The binder covers a surface of a DUF2922 domain-containing protein from Bacillales made up of one face of a helix, the neighbouring strands and the loop that follows the helix. The binder is an antibody Fv, with a heavy and a light variable domain.

Target sequence: MNKTLELVFITEEGKNASLTVDNPLEPVDPAAVQAAMQVVIDENLFISPSGALTGIKSARVVSRGVEAVELGV

Starting design: VH: QVQLQESGPGLVKPSQTLSLTCSFSGFSEDSSFPGVGWIRQPSGKGLEWLAHILWNGRTRYNPSLKSRLTISKDTSKNQVSLKITSVTAADTAVYFCARRVGEPNLQMSWGQGTLVTVSS VL: DIQMTQSTSSLSASVGDRVTITCRASQSVFFLFNWYQQKPGKAVKLLIYWASNLGSGVPSRFSGSGSGTDYTLTISSLQQEDFATYFCQQMSSRTYTFGQGTKLEIK

Predicted starting complex, target first:
Amino acid sequence: MNKTLELVFITEEGKNASLTVDNPLEPVDPAAVQAAMQVVIDENLFISPSGALTGIKSARVVSRGVEAVELGV
Amino acid sequence: QVQLQESGPGLVKPSQTLSLTCSFSGFSEDSSFPGVGWIRQPSGKGLEWLAHILWNGRTRYNPSLKSRLTISKDTSKNQVSLKITSVTAADTAVYFCARRVGEPNLQMSWGQGTLVTVSS
Amino acid sequence: DIQMTQSTSSLSASVGDRVTITCRASQSVFFLFNWYQQKPGKAVKLLIYWASNLGSGVPSRFSGSGSGTDYTLTISSLQQEDFATYFCQQMSSRTYTFGQGTKLEIK
């Protein structure tokens, strides 16, 4: 099961911008994630089409499972 | 596709100002709001980050060198410049410019570097 | 200031070997951490960004992992073109400090 850490920020225009970390090492430490997101904002490591990142909105680990359905075709 | 090329004086005398220019092509300054920065590598040693400038005009400098550094951009020429004042032999290094190709995935493309020697 | 230590300055391996290069930060860098490849006469190449994300055009044999202060770059099956010096870098503080580099030599 592949996992992605999704980081959601607020931009200068009040819109959302998302960045991801593939295969995050678990367990994901919430304080470390919040501190890293603040560094991304403070150091302008990414700027979106709707402006610079101005705030942290959310973070989540997204997992996708796939179970094949065998077809007789 | 993105190309960066450093240019500089090659040789600079101590106490003078070192001026470096980064020229880039294959990328417009409006695309994904890129930043351009400078890194140096003294012979046989590690890398040292110096400064960066973003297209919105924001700048950052290495705190240990901040008083001697000035970074600027010239959007009409697709150029970013770095000045280092009061140079000494410790400033002898290969100087690289590097920039992010904008979009959600962080990428950094580096130039091939230009050697600057500080010598009498 | 966050110091980045690559304890191994030079490493020899054969084509096909699994190679691991390590980097330790003097304090936690919160996955804001990159790996670079430097070959003589060529531009430096970003391999891994944010600890584990593969850079654009980088072969899948390269991977990064780690947490807090301890990070690794792994080459799962070493190829002839992987002869290079590898640098780590932290992005967690304003100095963006690099490690000293690990030179990978192929036997």
């Amino acid at each position: 099961m592949n996992k992605t850490l999704e980081l959601v920020f607020i931009t200068e225009e009040g819109k959302n911008a998302s960045l991801t970390v593939d295969n995050p090492l678990e367990p994901v430490d919430p304080a470390a994630v919040q501190a890293a997101m603040q560094v991304v904002i403070d150091e302008n490591l990414f700027i979106s089409p709707s402006g610079a990142l101005t705030g942290i909105k959310s973070a989540r680990v997204v997992s996708r499972g796939v179970e094949a359905v065998e077809l007789g075709v | 596709q993105v190309q960066l090329q450093e240019s500089g004086p090659g040789l600079v005398k101590p106490s003078q100002t070192l001026s470096l220019t980064c020229s880039f092509s294959g990328f417009s300054e409006d695309s994904s709001f890129p930043g351009v920065g400078w890194i140096r590598q003294p012979s046989g040693k590690g890398l040292e980050w110096l400064a960066h400038i973003l297209w919105n005009g924001r700048t950052r400098y290495n705190p240990s060198l901040k008083s001697r550094l000035t970074i600027s951009k010239d959007t009409s020429k697709n150029q970013v410049s770095l000045k280092i004042t009061s140079v000494t032999a410790a400033d002898t290094a290969v100087y690289f410019c590097a920039r992010r190709v904008g979009e959600p995935n962080l990428q950094m493309s580096w130039g091939q570097g230009t050697l600057v020697t500080v010598s009498s | 200031d966050i110091q980045m230590t690559q304890s191994t300055s030079s490493l020899s391996a054969s084509v096909g070997d699994r190679v691991t290069i390590t980097c330790r930060a003097s304090q936690s860098v919160f996955f804001l951490f990159n790996w670079y490849q430097q070959k003589p006469g060529k531009a430096v190449k970003l391999l891994i960004y944010w600890a584990s994300n593969l850079g654009s055009g980088v072969p899948s044999r390269f991977s990064g992992s780690g947490s807090g202060t301890d990070y690794t770059l792994t080459i799962s099956s070493l190829q002839q073109e992987d002869f290079a010096t590898y640098f780590c870098q932290q992005m967690s503080s304003r100095t963006y400090t690099f490690g000293q580099g690990t030179k990978l030599e192929i036997k």

Heavy-chain residues carry the prefix H:, light-chain residues L:, and target residues no prefix. Numbering runs sequentially along each chain and follows no antibody scheme. All structures and binding effects here are predictions, not experimental findings.

## Mutant 1

H:R60 forms a salt bridge with E43 and hydrogen-bonds to the D42 backbone, while L:L32 rests on A36 and V39. H:S32 grazes I47, and H:L106 grazes L45. Do H:S32->A, H:R60->S, H:L106->Y and L:L32->F make this a weaker binder?

Yes, it is predicted to be weaker, and the starting design stays. No reliable binding arrangement emerges, so the new contacts are unknown. Losing the salt bridge or crowding the interface with larger rings could be responsible.

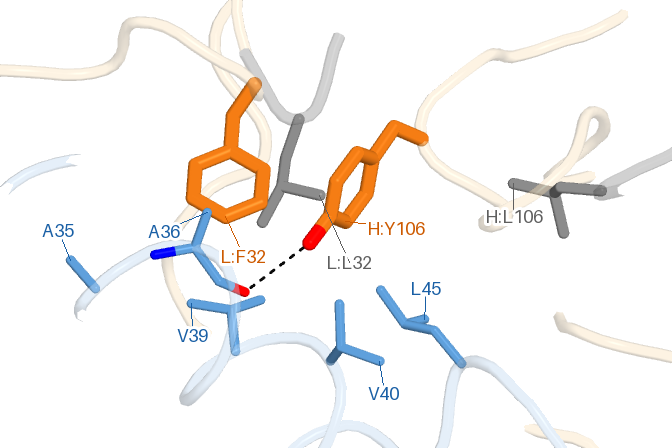
L:L32->F and H:L106->Y near A36, V39 and L45, with old side chains gray, new ones orange and target residues blue. Dashes in these pictures mark polar contacts in a single prediction; some don't hold up in repeat predictions, and the text doesn't count them.

## Mutant 2

H:R100 hydrogen-bonds to the backbone of N44, and L:N53 to that of T20 and D22. Will the target be bound less tightly after H:R100->K and L:N53->V?

Yes, less tightly in the prediction, so neither is kept. Lysine bonds to the E43 backbone instead, valine finds no lasting partner, and the binder shifts, losing the bond from L:S52 to D22. Disturbing two backbone attachments at once may unsettle the fit.

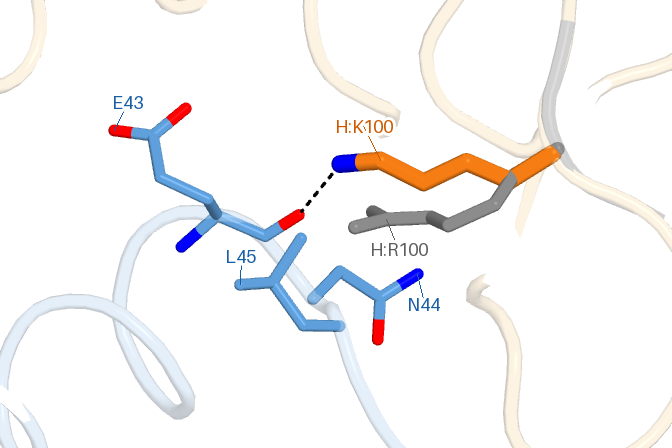
H:R100->K near E43, N44 and L45, with the old binder overlaid on the new pose.

## Mutant 3

H:G35, in CDR-H1, makes no consistent contact. Could H:G35->N cost the binder some of its grip?

No, the modelled grip stays about as before, and the replacement is not adopted. Asparagine lies against N44 and hydrogen-bonds to its side chain and backbone, but H:L54 loses its contact there. The gains and losses may cancel.

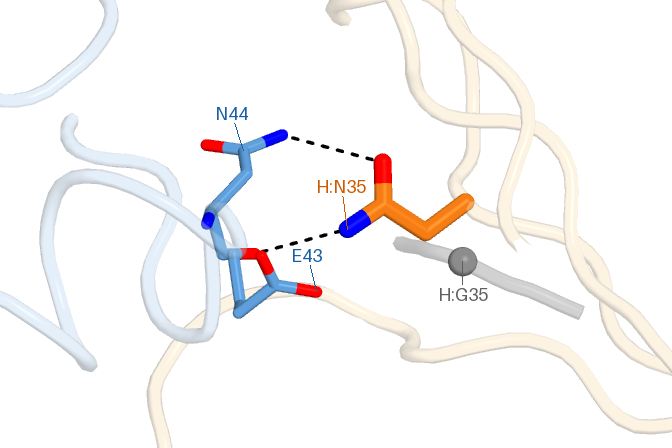
H:G35->N beside E43 and N44.

## Mutant 4

L:N53 bonds to the backbone of T20 and D22, and L:Y96 to E43, while H:T59 and L:F33 have no regular partners. Do H:T59->E, L:F33->L, L:N53->R and L:Y96->R weaken the binder?

No, predicted binding is essentially unchanged, and the starting design remains. L:R96 forms a salt bridge with E43, whereas L:R53 only brushes T20. The new charge pair may offset the lost backbone bonds.

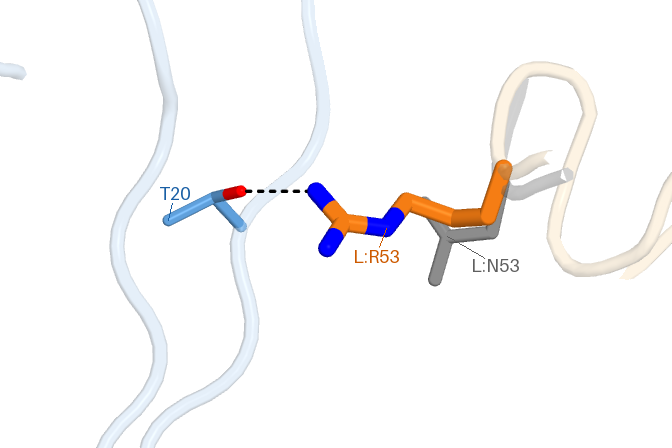
L:N53->R near T20, with the old binder overlaid on the new pose.

## Mutant 5

H:P104, in CDR-H3, lightly touches L19 and F46. Will the target be held less tightly after H:P104->D?

No, it is predicted to be held more tightly, making this the best design so far. Aspartate itself only skims F46, but nearby H:L106 now settles against that ring. Removing proline's constraint may let the loop fit better.

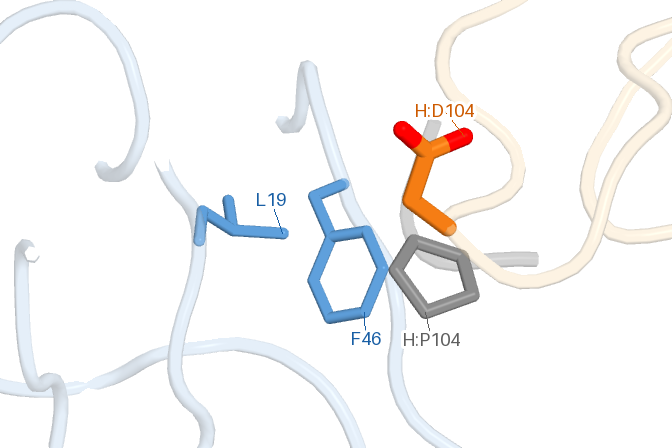
H:P104->D beside L19 and F46.

## Mutant 6

H:R100 now bonds to the backbone of N44 and L45, and both it and L:M91 lean on L45. Could H:R100->Q and L:M91->W cost the binder some grip?

Yes, the computed grip loosens greatly, and both are discarded. Glutamine makes no stable contact. Tryptophan still meets L45, but H:L106 loses F46 and L:F31 loses L7. Lost backbone bonds, excess bulk at L:91 or both may explain it.

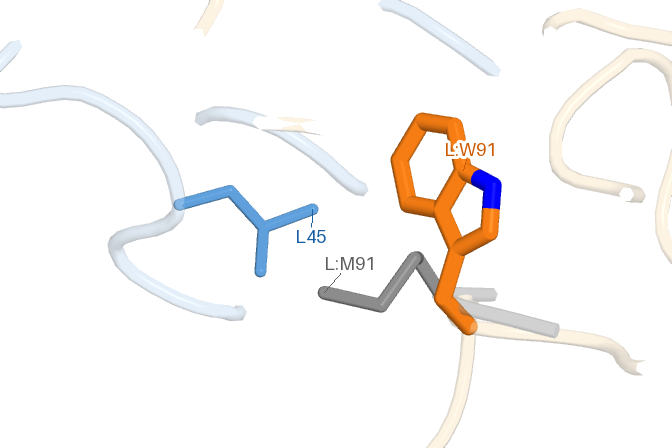
L:M91->W next to L45.

## Mutant 7

L:F30 covers A32, A35 and A36 on the helix, L:S52 bonds to the D22 backbone, L:R94 pairs with E43, and H:N56 grazes I47. Do H:N56->S, L:F30->K, L:S52->G and L:R94->K make a weaker binder?

Yes, far weaker by prediction, and none is kept. The lysines stay against the same residues, but the L:94 salt bridge disappears. Glycine loses the D22 bond, serine leaves I47, and H:R60 and H:R100 lose their backbone bonds. These polar losses probably add up, and a charge may suit the alanine patch poorly.

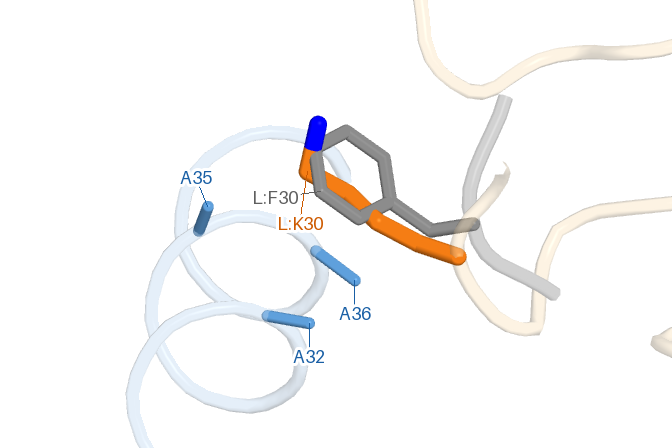
L:F30->K against A32, A35 and A36.

## Mutant 8

In the best design so far, H:R58 of CDR-H2 makes a salt bridge with E12 and a hydrogen bond to N44. Will the target be bound less tightly after H:R58->Y?

Yes, looser binding is expected, so arginine stays. Tyrosine lies against N44 but makes neither polar interaction. A neutral ring apparently cannot stand in for a positive charge beside E12.

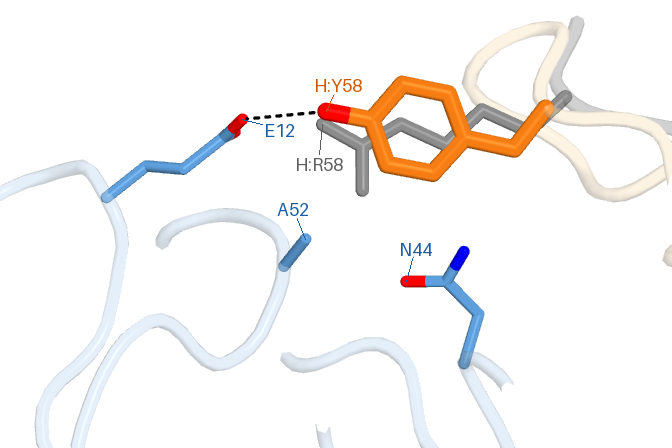
H:R58->Y among E12, N44 and A52.

## Mutant 9

L:F30 sits on A32, A35 and A36, and L:M91 on L45. Could L:F30->M and L:M91->I loosen the binder's grip?

No, the predicted grip tightens, and both join the best design so far. Methionine covers A32 and A36, isoleucine keeps L45, and L:F31 gains L5, although L:L32 loses L45 and L:S67 loses L25. Both positions stay hydrophobic, so a better match of shape is plausible, but neither replacement can be credited alone.

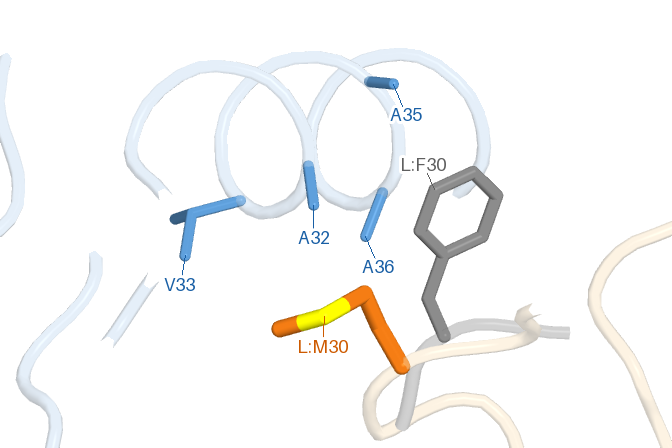
L:F30->M beside A32, V33, A35 and A36.

## Mutant 10

Neither H:V101 in CDR-H3 nor L:V29 in CDR-L1 regularly touches the target. Do H:V101->P and L:V29->I weaken binding?

Yes, modelled binding is weaker, and both valines stay. Proline just reaches L45 and isoleucine remains unengaged, but H:R100 loses its hold on L45 and L:F31 loses L5. These positions probably matter by shaping the loops that present their neighbours.

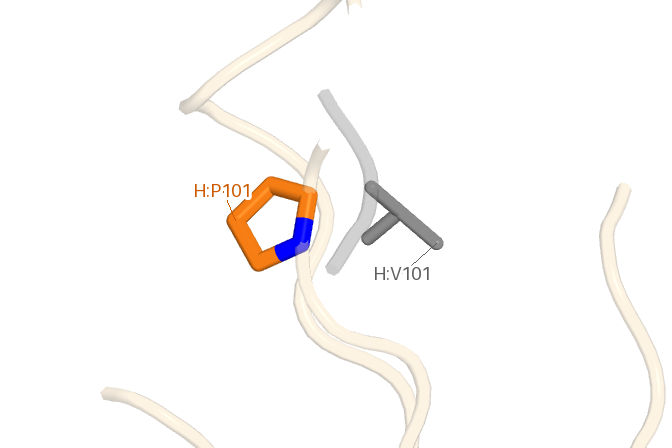
H:V101->P, with the old binder overlaid on the new pose.

## Mutant 11

L:S52, in CDR-L2, hydrogen-bonds to the D22 backbone. Will the target be held less tightly after L:S52->F?

Yes, less tightly as computed, so serine is retained. Phenylalanine spreads over V21, D22 and L25 but gives up the hydrogen bond. Exposed backbone on this strand seems better served by a small polar partner than by extra nonpolar contact.

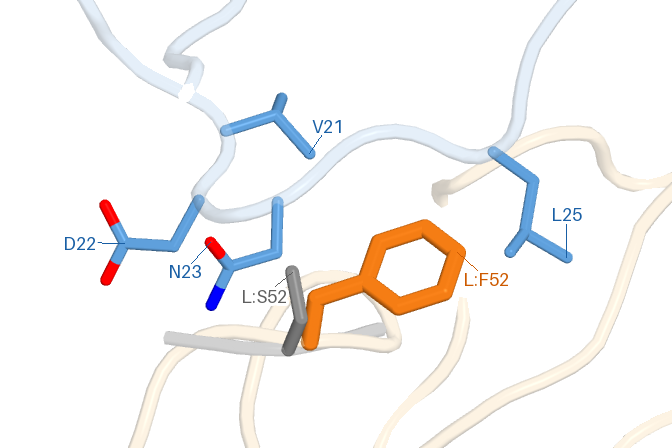
L:S52->F near V21, D22, N23 and L25.

## Mutant 12

H:W55, in CDR-H2, rests against N44 and I47. Could H:W55->N cost the binder some grip?

Yes, the grip is predicted to loosen, and tryptophan stays. Asparagine makes no lasting contact, and H:R100 also lets go of N44 and L45. A short polar side chain probably cannot cover the hydrophobic I47.

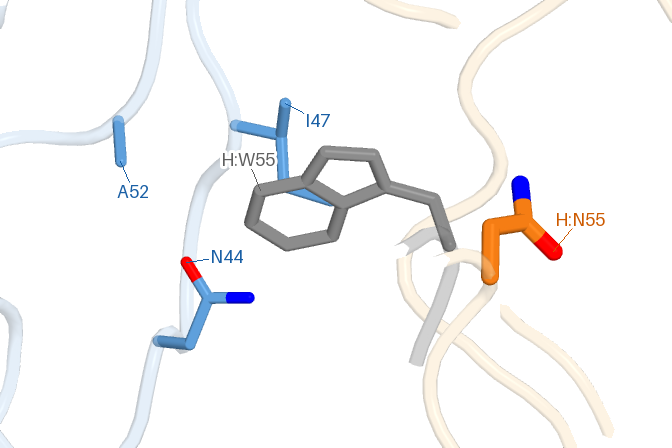
H:W55->N near N44, I47 and A52.

## Mutant 13

H:W55 contacts N44 and I47, while L:N53 bonds to the backbone of T20 and D22. Do H:W55->I and L:N53->F make this a weaker binder?

No, computed binding is about the same, and neither is adopted. Isoleucine keeps both loop contacts, suggesting that hydrophobic character matters more here than the ring itself. Phenylalanine trades the backbone bonds for contact with V21. New bonds from H:N56 to N44 may compensate for those that H:R100 loses.

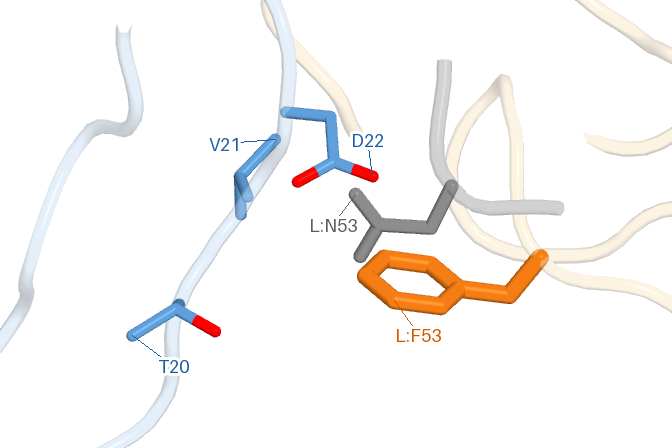
L:N53->F alongside T20, V21 and D22.

## Mutant 14

H:L106 touches F46 and L:I91 touches L45, while L:S52 bonds to the D22 backbone and L:Y96 to E43. Will the target be bound less tightly after H:L106->Q, L:S52->D, L:I91->Q and L:Y96->N?

Yes, less tightly in the model, and all are dropped. The glutamines preserve the old contacts, and H:Q106 adds a bond to the L45 backbone. However, L:N96 loses E43, L:D52 sits close to the negative D22, and the binder shifts. Charge repulsion and polar groups on hydrophobic residues are likely costs.

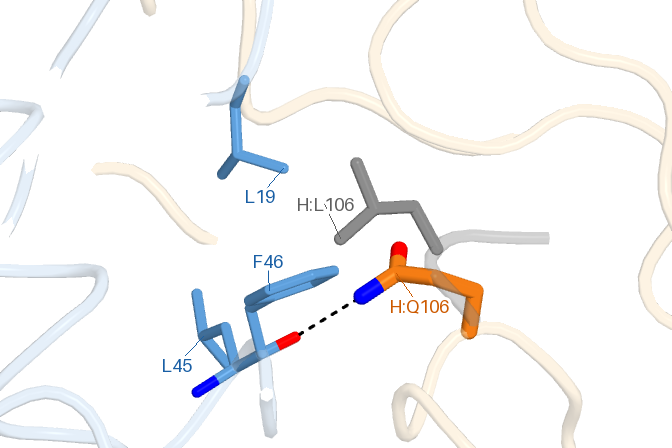
H:L106->Q among L19, L45 and F46.

## Mutant 15

L:F31 nestles between strands and helix, against L5, L7, V21 and A36, and L:Y96 bonds to E43. Could L:F31->M and L:Y96->N cost the binder some of its hold?

Yes, the predicted hold loosens sharply, and neither is kept. The binder cannot be placed with confidence, leaving its contacts unknown. Methionine may fill the hydrophobic patch less well than a ring, and asparagine may be too short to reach E43.

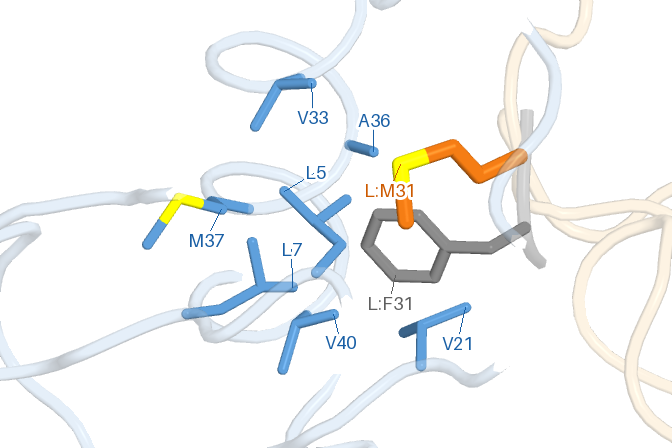
L:F31->M among L5, L7, V21 and A36.

## Mutant 16

L:Y96 bonds to E43, which L:R94 now only brushes, while H:G102 and L:F33 have no regular partners. Do H:G102->T, L:F33->L, L:R94->G and L:Y96->R make a weaker binder?

No, a stronger one is predicted, and all four enter the best design so far. L:R96 bonds to the E43 backbone, glycine grazes E43, and threonine and leucine remain unengaged. H:R60 loses its D42 bond, but H:H52 gains N44, H:L54 gains I47 and H:W55 gains P49, suggesting that CDR-H2 seats better. L:F33->L and L:Y96->R also appear in mutant 4 without a net gain, so the credit cannot be assigned.

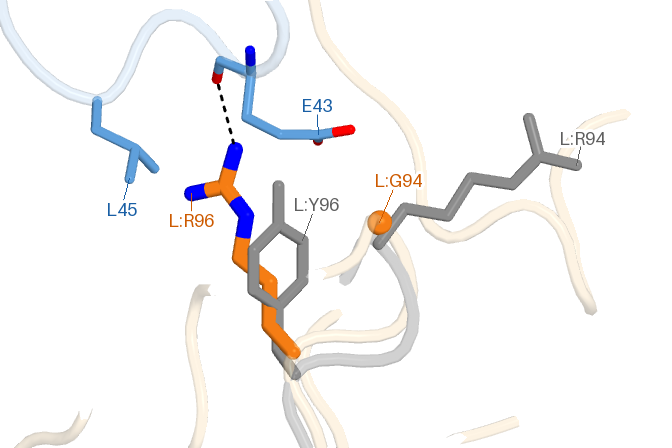
L:Y96->R and L:R94->G near E43 and L45.

## Mutant 17

L:N53 bonds to the backbone of T20 and D22, and L:S93 skims E43. Will the target be held less tightly after L:N53->R and L:S93->Y?

Yes, far less tightly by prediction, and both are rejected. Arginine keeps only the T20 bond, tyrosine finds no steady partner, and the binder shifts, with H:H52 and H:L54 losing loop contacts. Since mutant 4 tolerates L:N53->R, the tyrosine or the changed surroundings may be responsible.

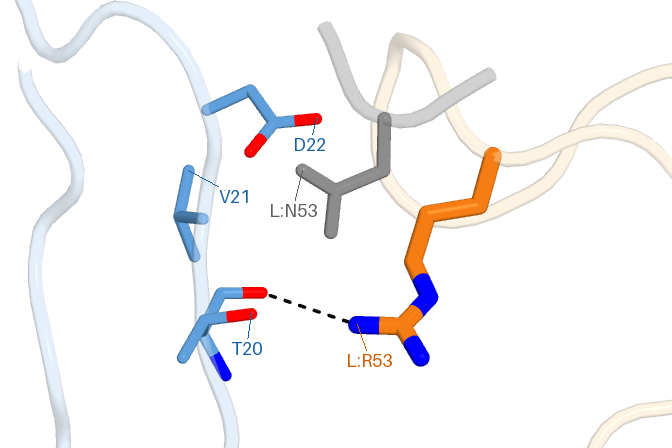
L:N53->R beside T20, V21 and D22.

## What the target wants

The best design overall is mutant 16, predicted to bind far better than the start. It carries H:G102->T, H:P104->D, L:F30->M, L:F33->L, L:M91->I, L:R94->G and L:Y96->R.

Final design: VH: QVQLQESGPGLVKPSQTLSLTCSFSGFSEDSSFPGVGWIRQPSGKGLEWLAHILWNGRTRYNPSLKSRLTISKDTSKNQVSLKITSVTAADTAVYFCARRVTEDNLQMSWGQGTLVTVSS VL: DIQMTQSTSSLSASVGDRVTITCRASQSVMFLLNWYQQKPGKAVKLLIYWASNLGSGVPSRFSGSGSGTDYTLTISSLQQEDFATYFCQQISSGTRTFGQGTKLEIK

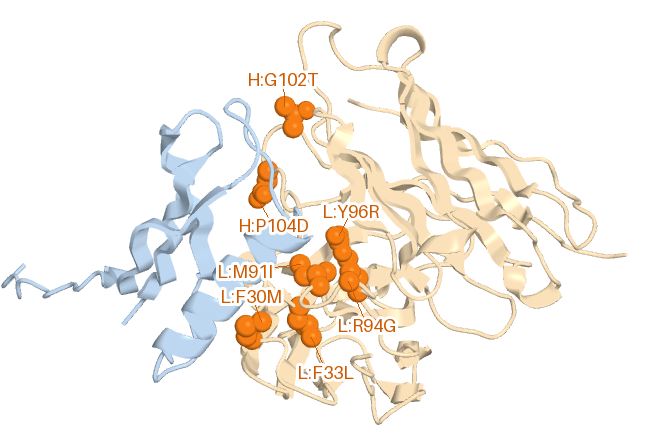
The whole final complex, with the target pale blue, the binder pale orange and side chains that differ from the start as orange spheres.

The predictions favor hydrophobic cover over the helix and strands from L:M30, L:F31, L:L32 and L:W50. On the target's loop they favor medium-sized aliphatic residues, L:I91 against L45 and H:L106 against F46, and a hydrophobic H:55 against I47.

Around these they favor a small hydrogen-bonding residue at L:52, and arginines at H:58 for E12, H:60 and L:96 for E43, and H:100 for the backbone of N44 and L45. Of these, only L:52 and H:58 are tested alone. L:N53 bonds to the strand backbone, though some combinations tolerate its loss. In CDR-H3, aspartate is preferred to proline at H:104 despite little direct contact.

The predictions argue against bulk at L:52 and a short polar residue at H:55. With less certainty, because the replacements come in groups, they also disfavor an acid beside D22, a charge on the alanine patch, tryptophan at L:91, asparagine at L:96 and proline next to H:R100.